Substitutions in a nanobody against a bacterial killer protein

The target is the bacterial plasmid maintenance system killer protein.

Target sequence: MIRSFLDKDTEAVWERKFVKKFGPDLSKTAYRKLVVLNAATTLNDLRVPPGNRLEKLVGDRAGQHSIRINDQWRICFTWDATNADDVEIADYH

Starting nanobody (both chains are numbered sequentially): QLQLVESGGGLVQAGGSMRLSCAASRNIVNYYMGWHRQAPGKQRELVAKIIGDRIVYADSVKGRFTISRDNTKNTVYLQMNSLKVEDTAVYYCAAREIGKNGLYWGQGTQVTVSS

This is the structural model for those sequences.
């Protein structure tokens, strides 16, 4: 379950509000991925569909995970028991 | 370009305390901030970071170190208590812009803990 967002733009996507920097197509796809994240009860739930490309992050993002939105964008989050915290839509390009 | 400048390092006896500061060249509200350290002959390791309202500590410093931030001063702090010789390292401030994938580093400040 999603408990917190790192930024207002990510939270606005979850609330189905318009976010200019993302635009409608990214926001729609990101919202669908956020629904999947919110429904997950274990980290392994996020391996399906395989297009999520669930990844444990390292280095300065150690303690975080990500799932793919598209080739450019990911959802990054921390995971605690059954919950996602500090949820962030991040530009990887 | 974000610039980070650490200060407050120096020599301290084991069991003592020290406070590090990291001054940012601009507003840090949209960054997650952290401290890393590199001891002689070792790889740089995470010490502490702030992600939104969540704080993460390395196990070796939990209960002894406290990270905090003051967004009005664009400054991040590391309060180090009950210092050990093993805490001797160069301490680096680090920042990542929220929503992006890129990391900024300070030049580092030396902390030396003597027995």
């Amino acid at each position: 379950m999603i408990r917190s967002f790192l930024d207002k733009d990510t939270e606005a996507v979850w609330e189905r509000k318009f976010v200019k920097k993302f635009g409608p197509d990214l926001s729609k796809t990101a919202y669908r991925k956020l629904v999947v994240l919110n429904a997950a009860t274990t980290l392994n739930d996020l391996r399906v569909p395989p297009g999520n490309r669930l990844e444990k992050l390292v280095g300065d993002r150690a303690g975080q995970h990500s799932i793919r939105i598209n080739d450019q964008w990911r959802i990054c989050f921390t995971w605690d028991a059954t919950n996602a915290d500090d949820v962030e839509i991040a530009d990887y390009h | 370009q974000l610039q980070l400048v650490e200060s407050g390092g120096g020599l301290v006896q084991a069991g003592g305390s020290m406070r590090l500061s990291c001054a940012a060249s601009r507003n840090i509200v949209n960054y997650y901030m952290g401290w890393h350290r590199q001891a002689p002959g070792k790889q740089r390791e995470l010490v502490a970071k702030i992600i939104g309202d969540r704080i993460v500590y390395a196990d070796s410093v939990k209960g002894r170190f406290t990270i905090s931030r003051d967004n009005t001063k664009n400054t991040v702090y590391l309060q180090m208590n009950s210092l050990k010789v093993e805490d001797t390292a160069v301490y680096y401030c680090a920042a990542r812009e929220i929503g992006k994938n890129g990391l900024y580093w300070g030049q580092g400040t030396q902390v030396t803990v003597s027995s």

Every structure and effect described here rests on a computer prediction of the interface, not on measurement.

Q: The binder's Lys100, in the CDR3 loop, hydrogen-bonds through its backbone to target Arg61. What does Lys100Arg do?

A: The modelled interface deteriorates, so the starting sequence remains the working design, the one on which the next mutant is built. The mutant cannot be placed reliably on the target, which leaves no contacts to explain the result.

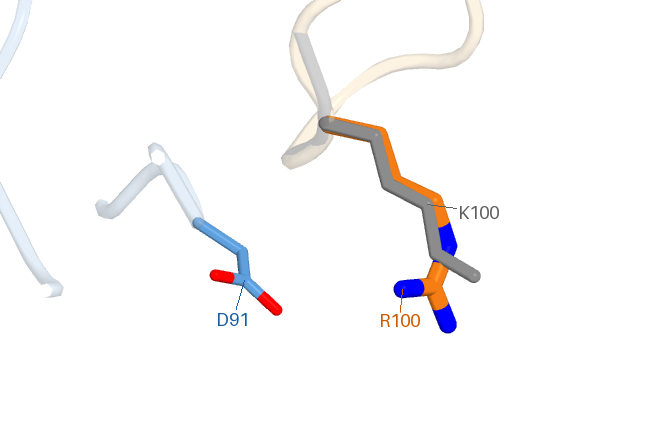
Lys100Arg beside target Asp91, with the old side chain in gray, the new one in orange and the target in blue. These views use one predicted model apiece and draw its polar contacts as dashes; the text counts only contacts that most of the models share.

Q: Tyr32, in the binder's CDR1, hydrogen-bonds to target Arg61 and Glu88. What happens when Tyr32Phe removes its hydroxyl?

A: The modelled interface deteriorates, and the binder's position becomes uncertain. One possible reason is that a large ring sits poorly beside these charged residues when it has no polar group to offer them.

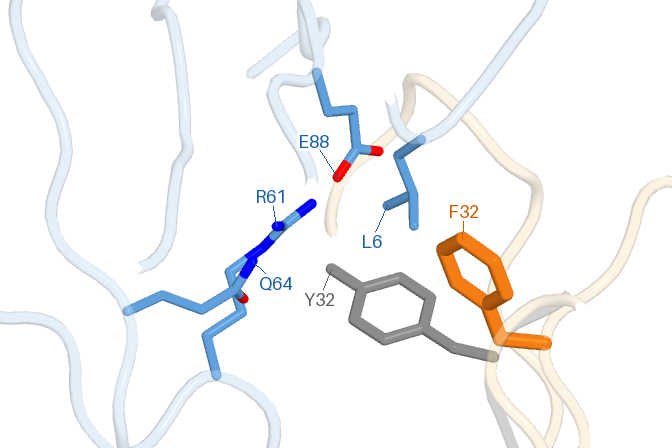
Tyr32Phe among target Leu6, Arg61, Gln64 and Glu88.

Q: In CDR3, Ile98 rests against target Leu6, Asp7 and Glu88, and Leu103 against target Asp60. How does Ile98Leu/Leu103Pro fare?

A: With this pair the modelled interface deteriorates. No dependable arrangement of the complex emerges. Leucine branches at a different point from isoleucine, and proline restricts the backbone, so either could disturb the loop.

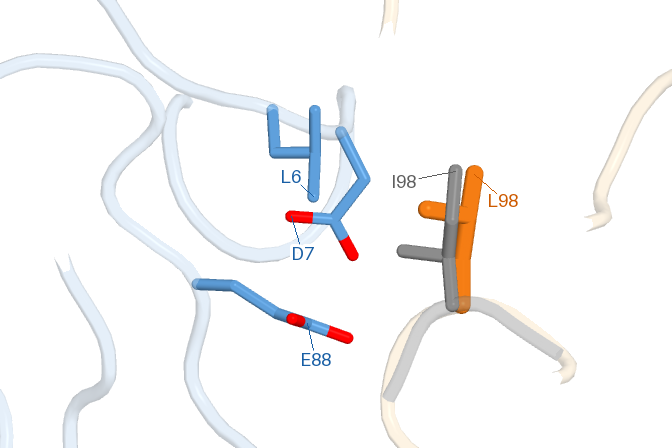
Ile98Leu with target Leu6, Asp7 and Glu88.

Q: Neither Val56 in CDR2 nor Gly102 in CDR3 makes lasting contact with the target. What comes of Val56Phe/Gly102Asp?

A: The modelled interface improves, and both substitutions enter the working design. Phe56 only grazes target Thr78, and Asp102 has no consistent partner, so the contacts explain little. Replacing a flexible glycine may steady CDR3, but this mutant cannot separate the two effects.

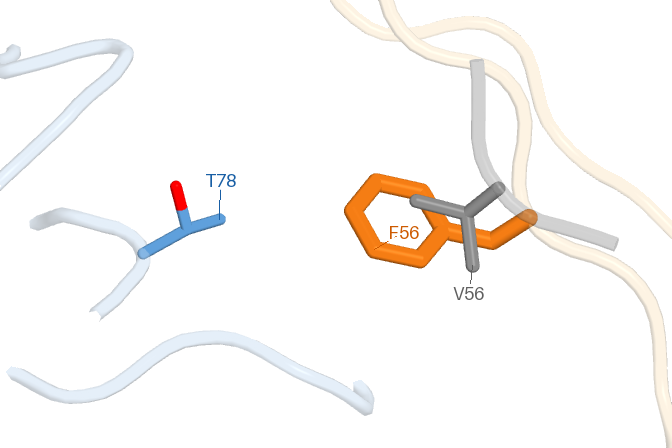
Val56Phe with target Thr78.

Q: The binder's Ile98 touches target Leu6, Asp7 and Glu88, while its Asn101 lies against target Tyr92 and shares a backbone hydrogen bond with Asp91. What does Ile98Leu/Asn101Ser do?

A: The modelled interface deteriorates sharply, and the working design stays as it is. The prediction settles on no clear complex. Leu98 has now appeared in two unfavorable mutants, but each carries a second substitution, so its share is unknown.

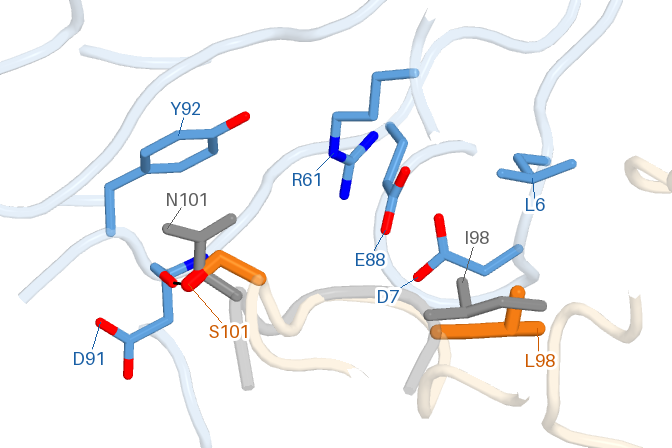
Ile98Leu/Asn101Ser with target Leu6, Asp7, Arg61, Glu88, Asp91 and Tyr92.

Q: Arg96 in CDR3 forms a salt bridge with target Asp60 and lies against target Arg61, despite their like charges. What is the effect of Arg96Tyr?

A: A large deterioration of the modelled interface follows, with no trustworthy placement of the binder. Tyrosine removes any repulsion from Arg61 but cannot form the salt bridge, which suggests that the attraction matters more.

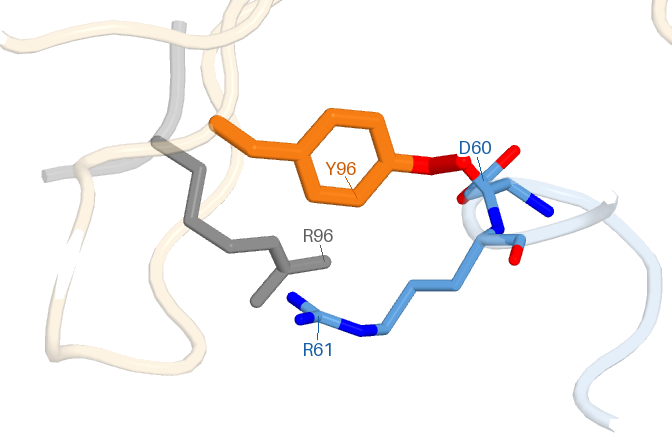
Arg96Tyr with target Asp60 and Arg61.

Q: Ile98Asn/Lys100Asn puts two neutral amides into CDR3, where Ile98 meets target Leu6, Asp7 and Glu88 and the Lys100 backbone bonds to target Arg61. How does the interface respond?

A: The modelled interface improves, and this mutant becomes the working design. Asn98 touches only Leu6, while Asn100 keeps the backbone bond. Nearby, the binder's Asn101 gains a hydrogen bond to target Arg61, and its Asp102 gains one to target His93. Binder Tyr32 trades its contact with Leu6 and its bond to Arg61 for contact with target Asp60, and binder Ile51 leaves target Gln64. The loop may be seated better, though this result alone credits neither substitution.

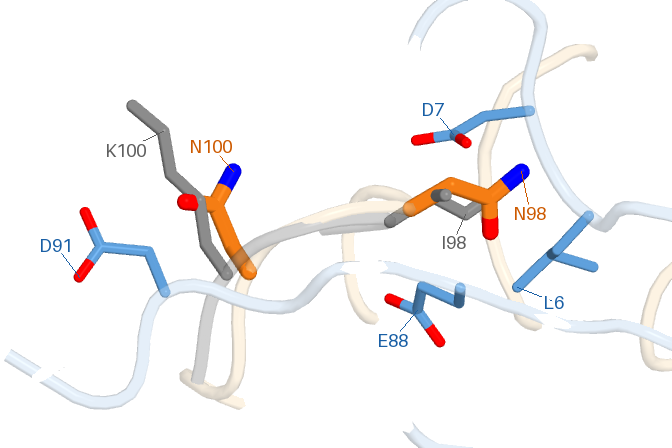
Ile98Asn/Lys100Asn with target Leu6, Asp7, Glu88 and Asp91.

Q: Arg54 in CDR2 forms salt bridges with target Asp85 and Asp86, close to the positive charge of target Arg3. What does Arg54Ser change?

A: The modelled interface deteriorates. Ser54 hydrogen-bonds to Asp86, but the salt bridges are gone, and binder Tyr32 loses touch with target Asp60. A short, neutral side chain is probably a poor replacement for a long, positive one at this acidic patch.

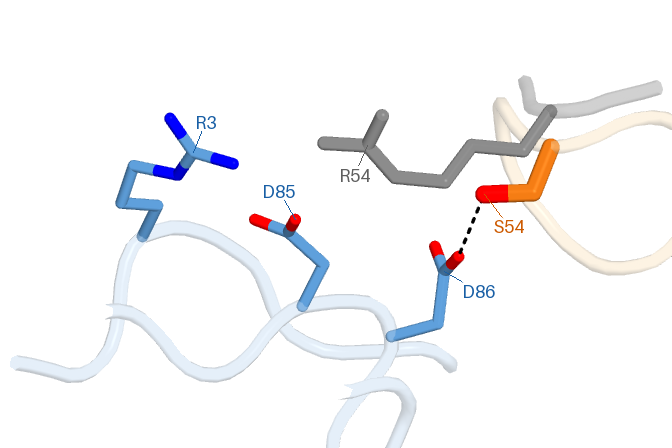
Arg54Ser with target Arg3, Asp85 and Asp86.

Q: The binder's Asn101 now hydrogen-bonds to target Arg61 and leans on target Tyr92. What about Asn101Tyr?

A: Here the modelled interface deteriorates severely, and the binder has no well-defined position. The ring may be too large for the space that asparagine occupies, and is unlikely to reproduce the amide's bond to Arg61.

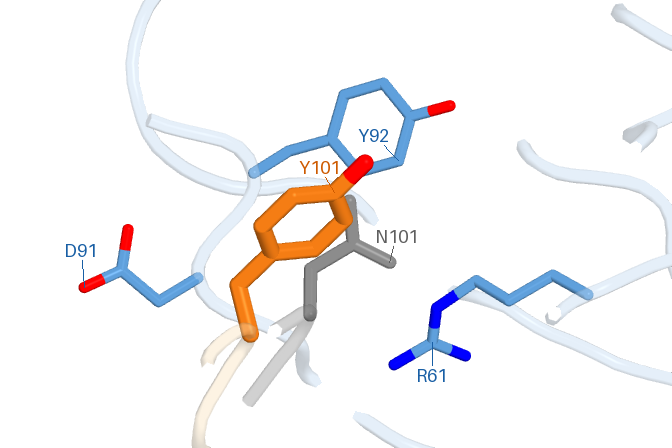
Asn101Tyr with target Arg61, Asp91 and Tyr92.

Q: Asn98 of the binder touches target Leu6. What happens with the small, branched side chain of Asn98Val?

A: The modelled interface deteriorates. Val98 reaches target Asp7 and Glu88 as well as Leu6, while binder Tyr32 loses its contact with target Asp60. These changes give no clear explanation, and they show that touching more of the target need not make a better design.

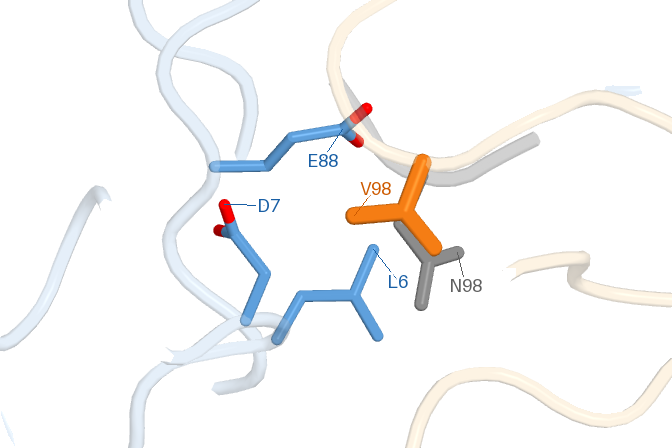
Asn98Val with target Leu6, Asp7 and Glu88.

Q: The binder's Asp102 hydrogen-bonds to target His93. How does Asp102Tyr compare?

A: The modelled interface deteriorates by a wide margin. Tyr102 finds no stable contact with the target, and the bond to His93 disappears. A short carboxylate seems well suited to this histidine, and its negative charge may also matter.

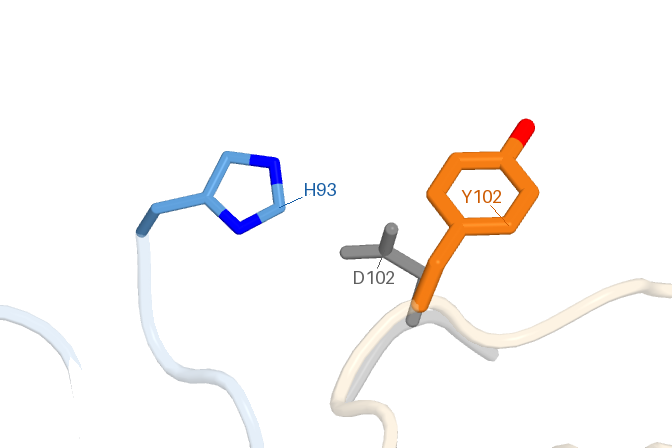
Asp102Tyr with target His93.

Q: Binder residues Tyr32 and Leu103 both lie against target Asp60. What does Tyr32Arg/Leu103Lys do by making both positive?

A: The modelled interface deteriorates greatly. This is despite new salt bridges from Arg32 to target Glu88 and from Lys103 to Asp60. Arg32 also touches target Leu6 and approaches the like charge of target Arg61. Among other shifts, binder Arg96 moves its packing from Arg61 to Asp60, and binder His36 loses Asp60. Crowded positive charges may cost more than the bridges return, but neither substitution can be singled out.

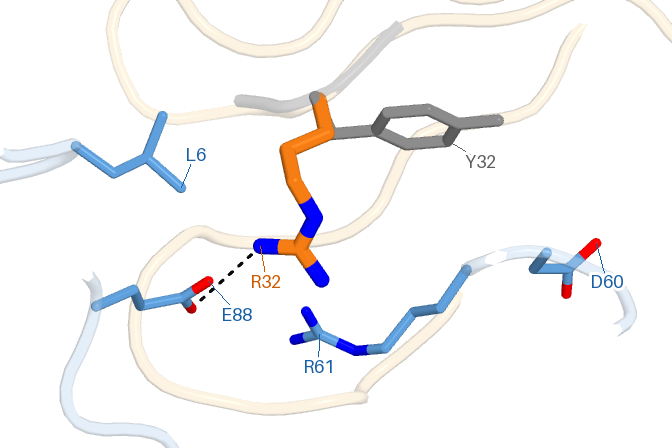
Tyr32Arg with target Leu6, Asp60, Arg61 and Glu88.

Q: In CDR3, the Asn100 backbone and Asn101 both hydrogen-bond to target Arg61, and Asn101 also touches target Tyr92. What follows from Asn100Tyr/Asn101Asp?

A: There is a steep deterioration in the modelled interface, and the complex is too uncertain for its contacts to be read. Added bulk at position 100 could be responsible, as could a new negative charge next to the binder's own Asp102.

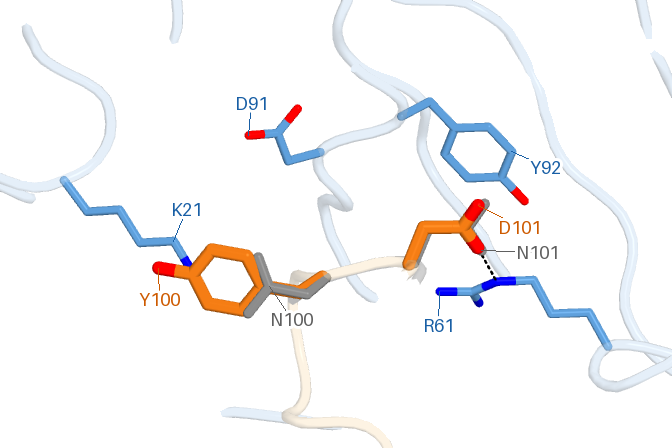
Asn100Tyr/Asn101Asp with target Lys21, Arg61, Asp91 and Tyr92.

Q: The binder's Arg54 pairs with target Asp85 and Asp86, and its Arg96 with target Asp60. What if Arg54Tyr/Arg96Phe makes both aromatic?

A: The modelled interface deteriorates heavily, leaving no credible placement. Neither ring can form a salt bridge. That is a plausible cause, given the earlier mutants in which each arginine is replaced alone.

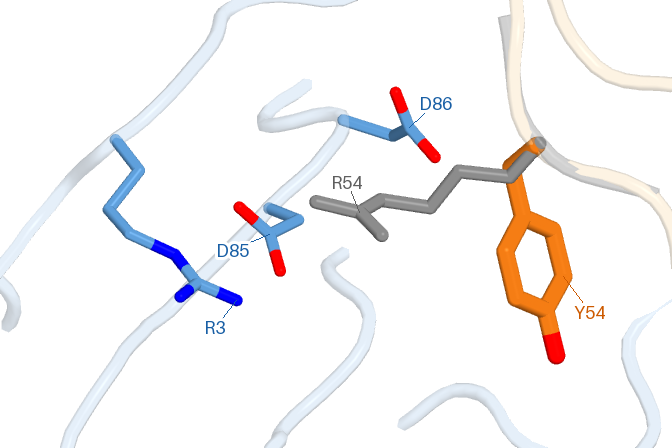
Arg54Tyr, laid onto the earlier design's pose, with target Arg3, Asp85 and Asp86.

Q: Gly52 in CDR2 lightly brushes target Leu6 and Asp86, and binder Asp102 bonds to target His93. How does Gly52Ile/Asp102Phe turn out?

A: The modelled interface deteriorates sharply, and the binder's orientation is unresolved. Phenylalanine cannot make aspartate's hydrogen bond, and isoleucine may need more room than the glycine site offers. Either could account for the result.

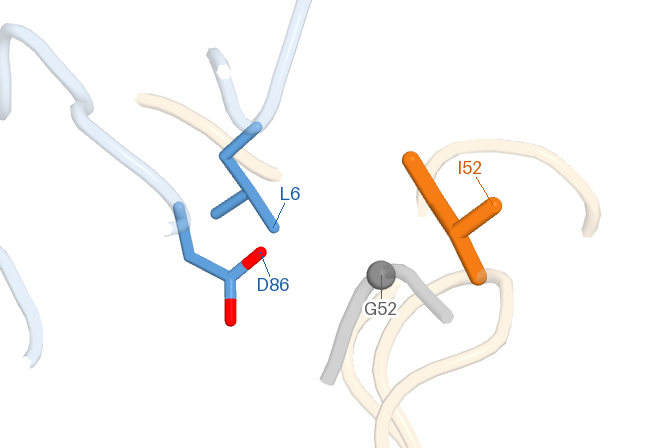
Gly52Ile with target Leu6 and Asp86.

Q: Asn101Asp/Asp102Glu swaps two binder residues for close relatives, where Asn101 meets target Arg61 and Tyr92 and Asp102 bonds to target His93. What is the result?

A: The deterioration of the modelled interface is large, and no reliable complex is predicted. Asp101 would put a negative charge near target Asp91, while the longer Glu102 might be misaligned with His93. Both mutants containing Asp101 fare badly, though neither isolates it.

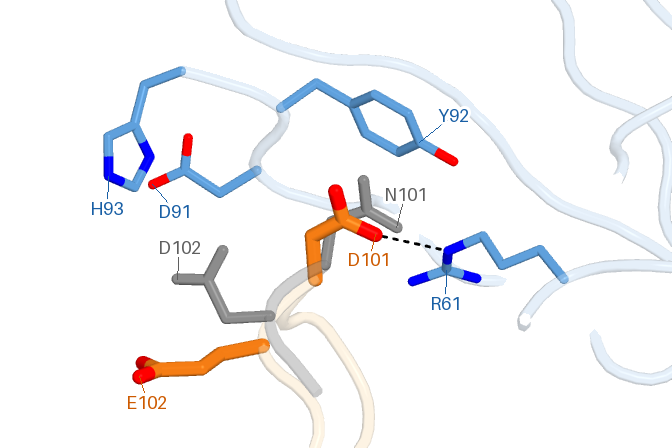
Asn101Asp/Asp102Glu with target Arg61, Asp91, Tyr92 and His93.

Q: The binder's Gly52 sits just within reach of target Leu6 and Asp86. What does Gly52Asp do?

A: The modelled interface deteriorates severely. Asp52 brings its negative charge close to Asp86, and binder Arg54 is no longer near target Arg3. Repulsion between the aspartates is a likely contributor, although the site may also have little room for any side chain, which would fit the Ile52 mutant too.

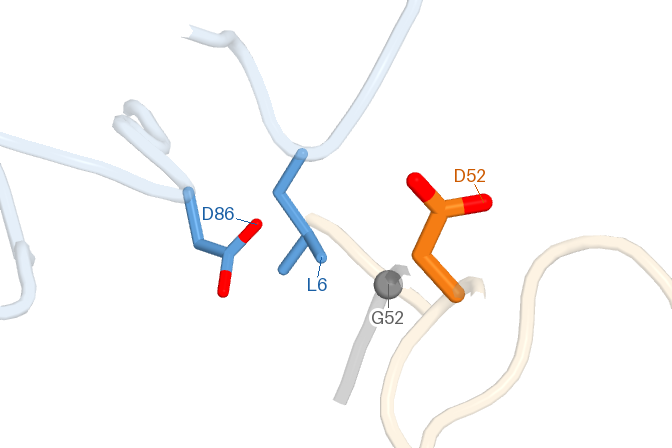
Gly52Asp with target Leu6 and Asp86.

Q: Binder Asn98 contacts target Leu6. What happens when Asn98Ile restores the starting residue, this time alongside Asn100?

A: The modelled interface improves, and Ile98 rejoins the working design. It again rests on target Leu6, Asp7 and Glu88. Binder Tyr32 shifts its packing from target Asp60 to Leu6, Asn101 reaches target Ala90, and Asn100 loses its backbone bond to target Arg61.

Valine touches the same residues as isoleucine yet does worse than asparagine, so exact fit probably counts for more than hydrophobicity alone. This mutant also differs from the earlier Val56Phe/Gly102Asp design only by Lys100Asn, which points to that substitution as the useful half of Ile98Asn/Lys100Asn.

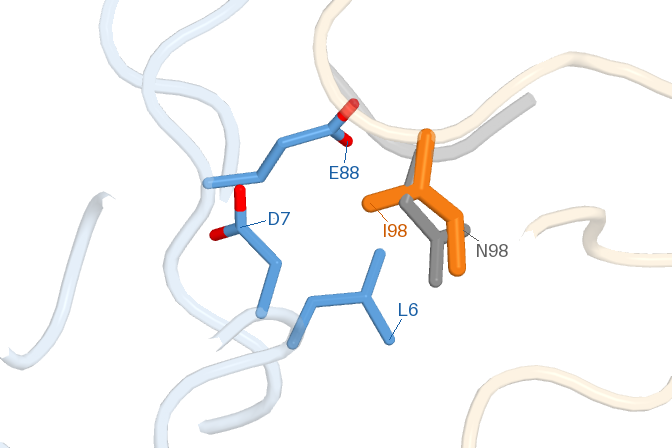
Asn98Ile with target Leu6, Asp7 and Glu88.

Q: In the working design, Tyr32 lies against target Leu6 and Arg61 and hydrogen-bonds to target Asp60, Arg61 and Gln64. What is the effect of Tyr32Val?

A: The modelled interface improves, and Val32 is kept. It makes only glancing contact with Leu6, and the tyrosine's hydrogen bonds are gone. Elsewhere, binder Phe56 settles against target Ala62 and Gly63, and Asn100 regains its backbone bond to Arg61, while Ile98 leaves target Glu88 and Asn101 leaves target Ala90. A smaller residue may let the surrounding loops seat better. That would also fit Tyr32Phe, which gives up the hydroxyl but keeps the bulk.

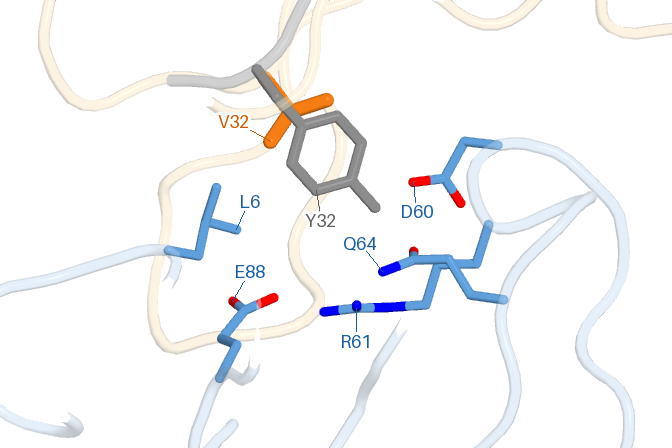
Tyr32Val with target Leu6, Asp60, Arg61, Gln64 and Glu88.

This last mutant is the best design overall. It carries Tyr32Val/Val56Phe/Lys100Asn/Gly102Asp relative to the start, and its modelled interface is greatly improved and confidently predicted.

Final sequence: QLQLVESGGGLVQAGGSMRLSCAASRNIVNYVMGWHRQAPGKQRELVAKIIGDRIFYADSVKGRFTISRDNTKNTVYLQMNSLKVEDTAVYYCAAREIGNNDLYWGQGTQVTVSS

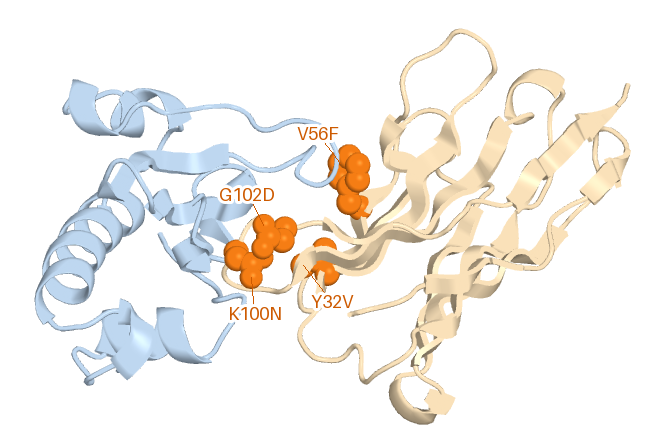
The whole final complex, with the target in pale blue, the binder in pale orange and the side chains that differ from the start as orange spheres.

Against this target, the predictions favor a binder that meets the acidic residues with well-placed arginines: Arg54 for target Asp85 and Asp86, and Arg96 for target Asp60 and Glu88. In CDR3 they favor isoleucine at 98 against target Leu6 and Asp7, followed by a run of small or polar residues. Gly99, Asn100, Asn101 and Asp102 together hydrogen-bond to target Arg61, Glu88, Asp91 and His93, partly through the backbone.

They also favor a compact valine at binder position 32 and glycine at 52. Phe56 covers target Ala62 and Gly63, though it is never tested alone. The binder's His36 and Leu103 flank target Asp60, its Lys49 bonds to the target backbone at Asp60 and Ala62, and its Ile51 rests on target Leu6, Gln64 and Asp86, but no mutant isolates what these positions need.

The predictions argue against replacing either arginine with a neutral residue, putting an acid at 52, placing aromatic rings at 101 or 102, and adding positive charge at 32 and 103 together.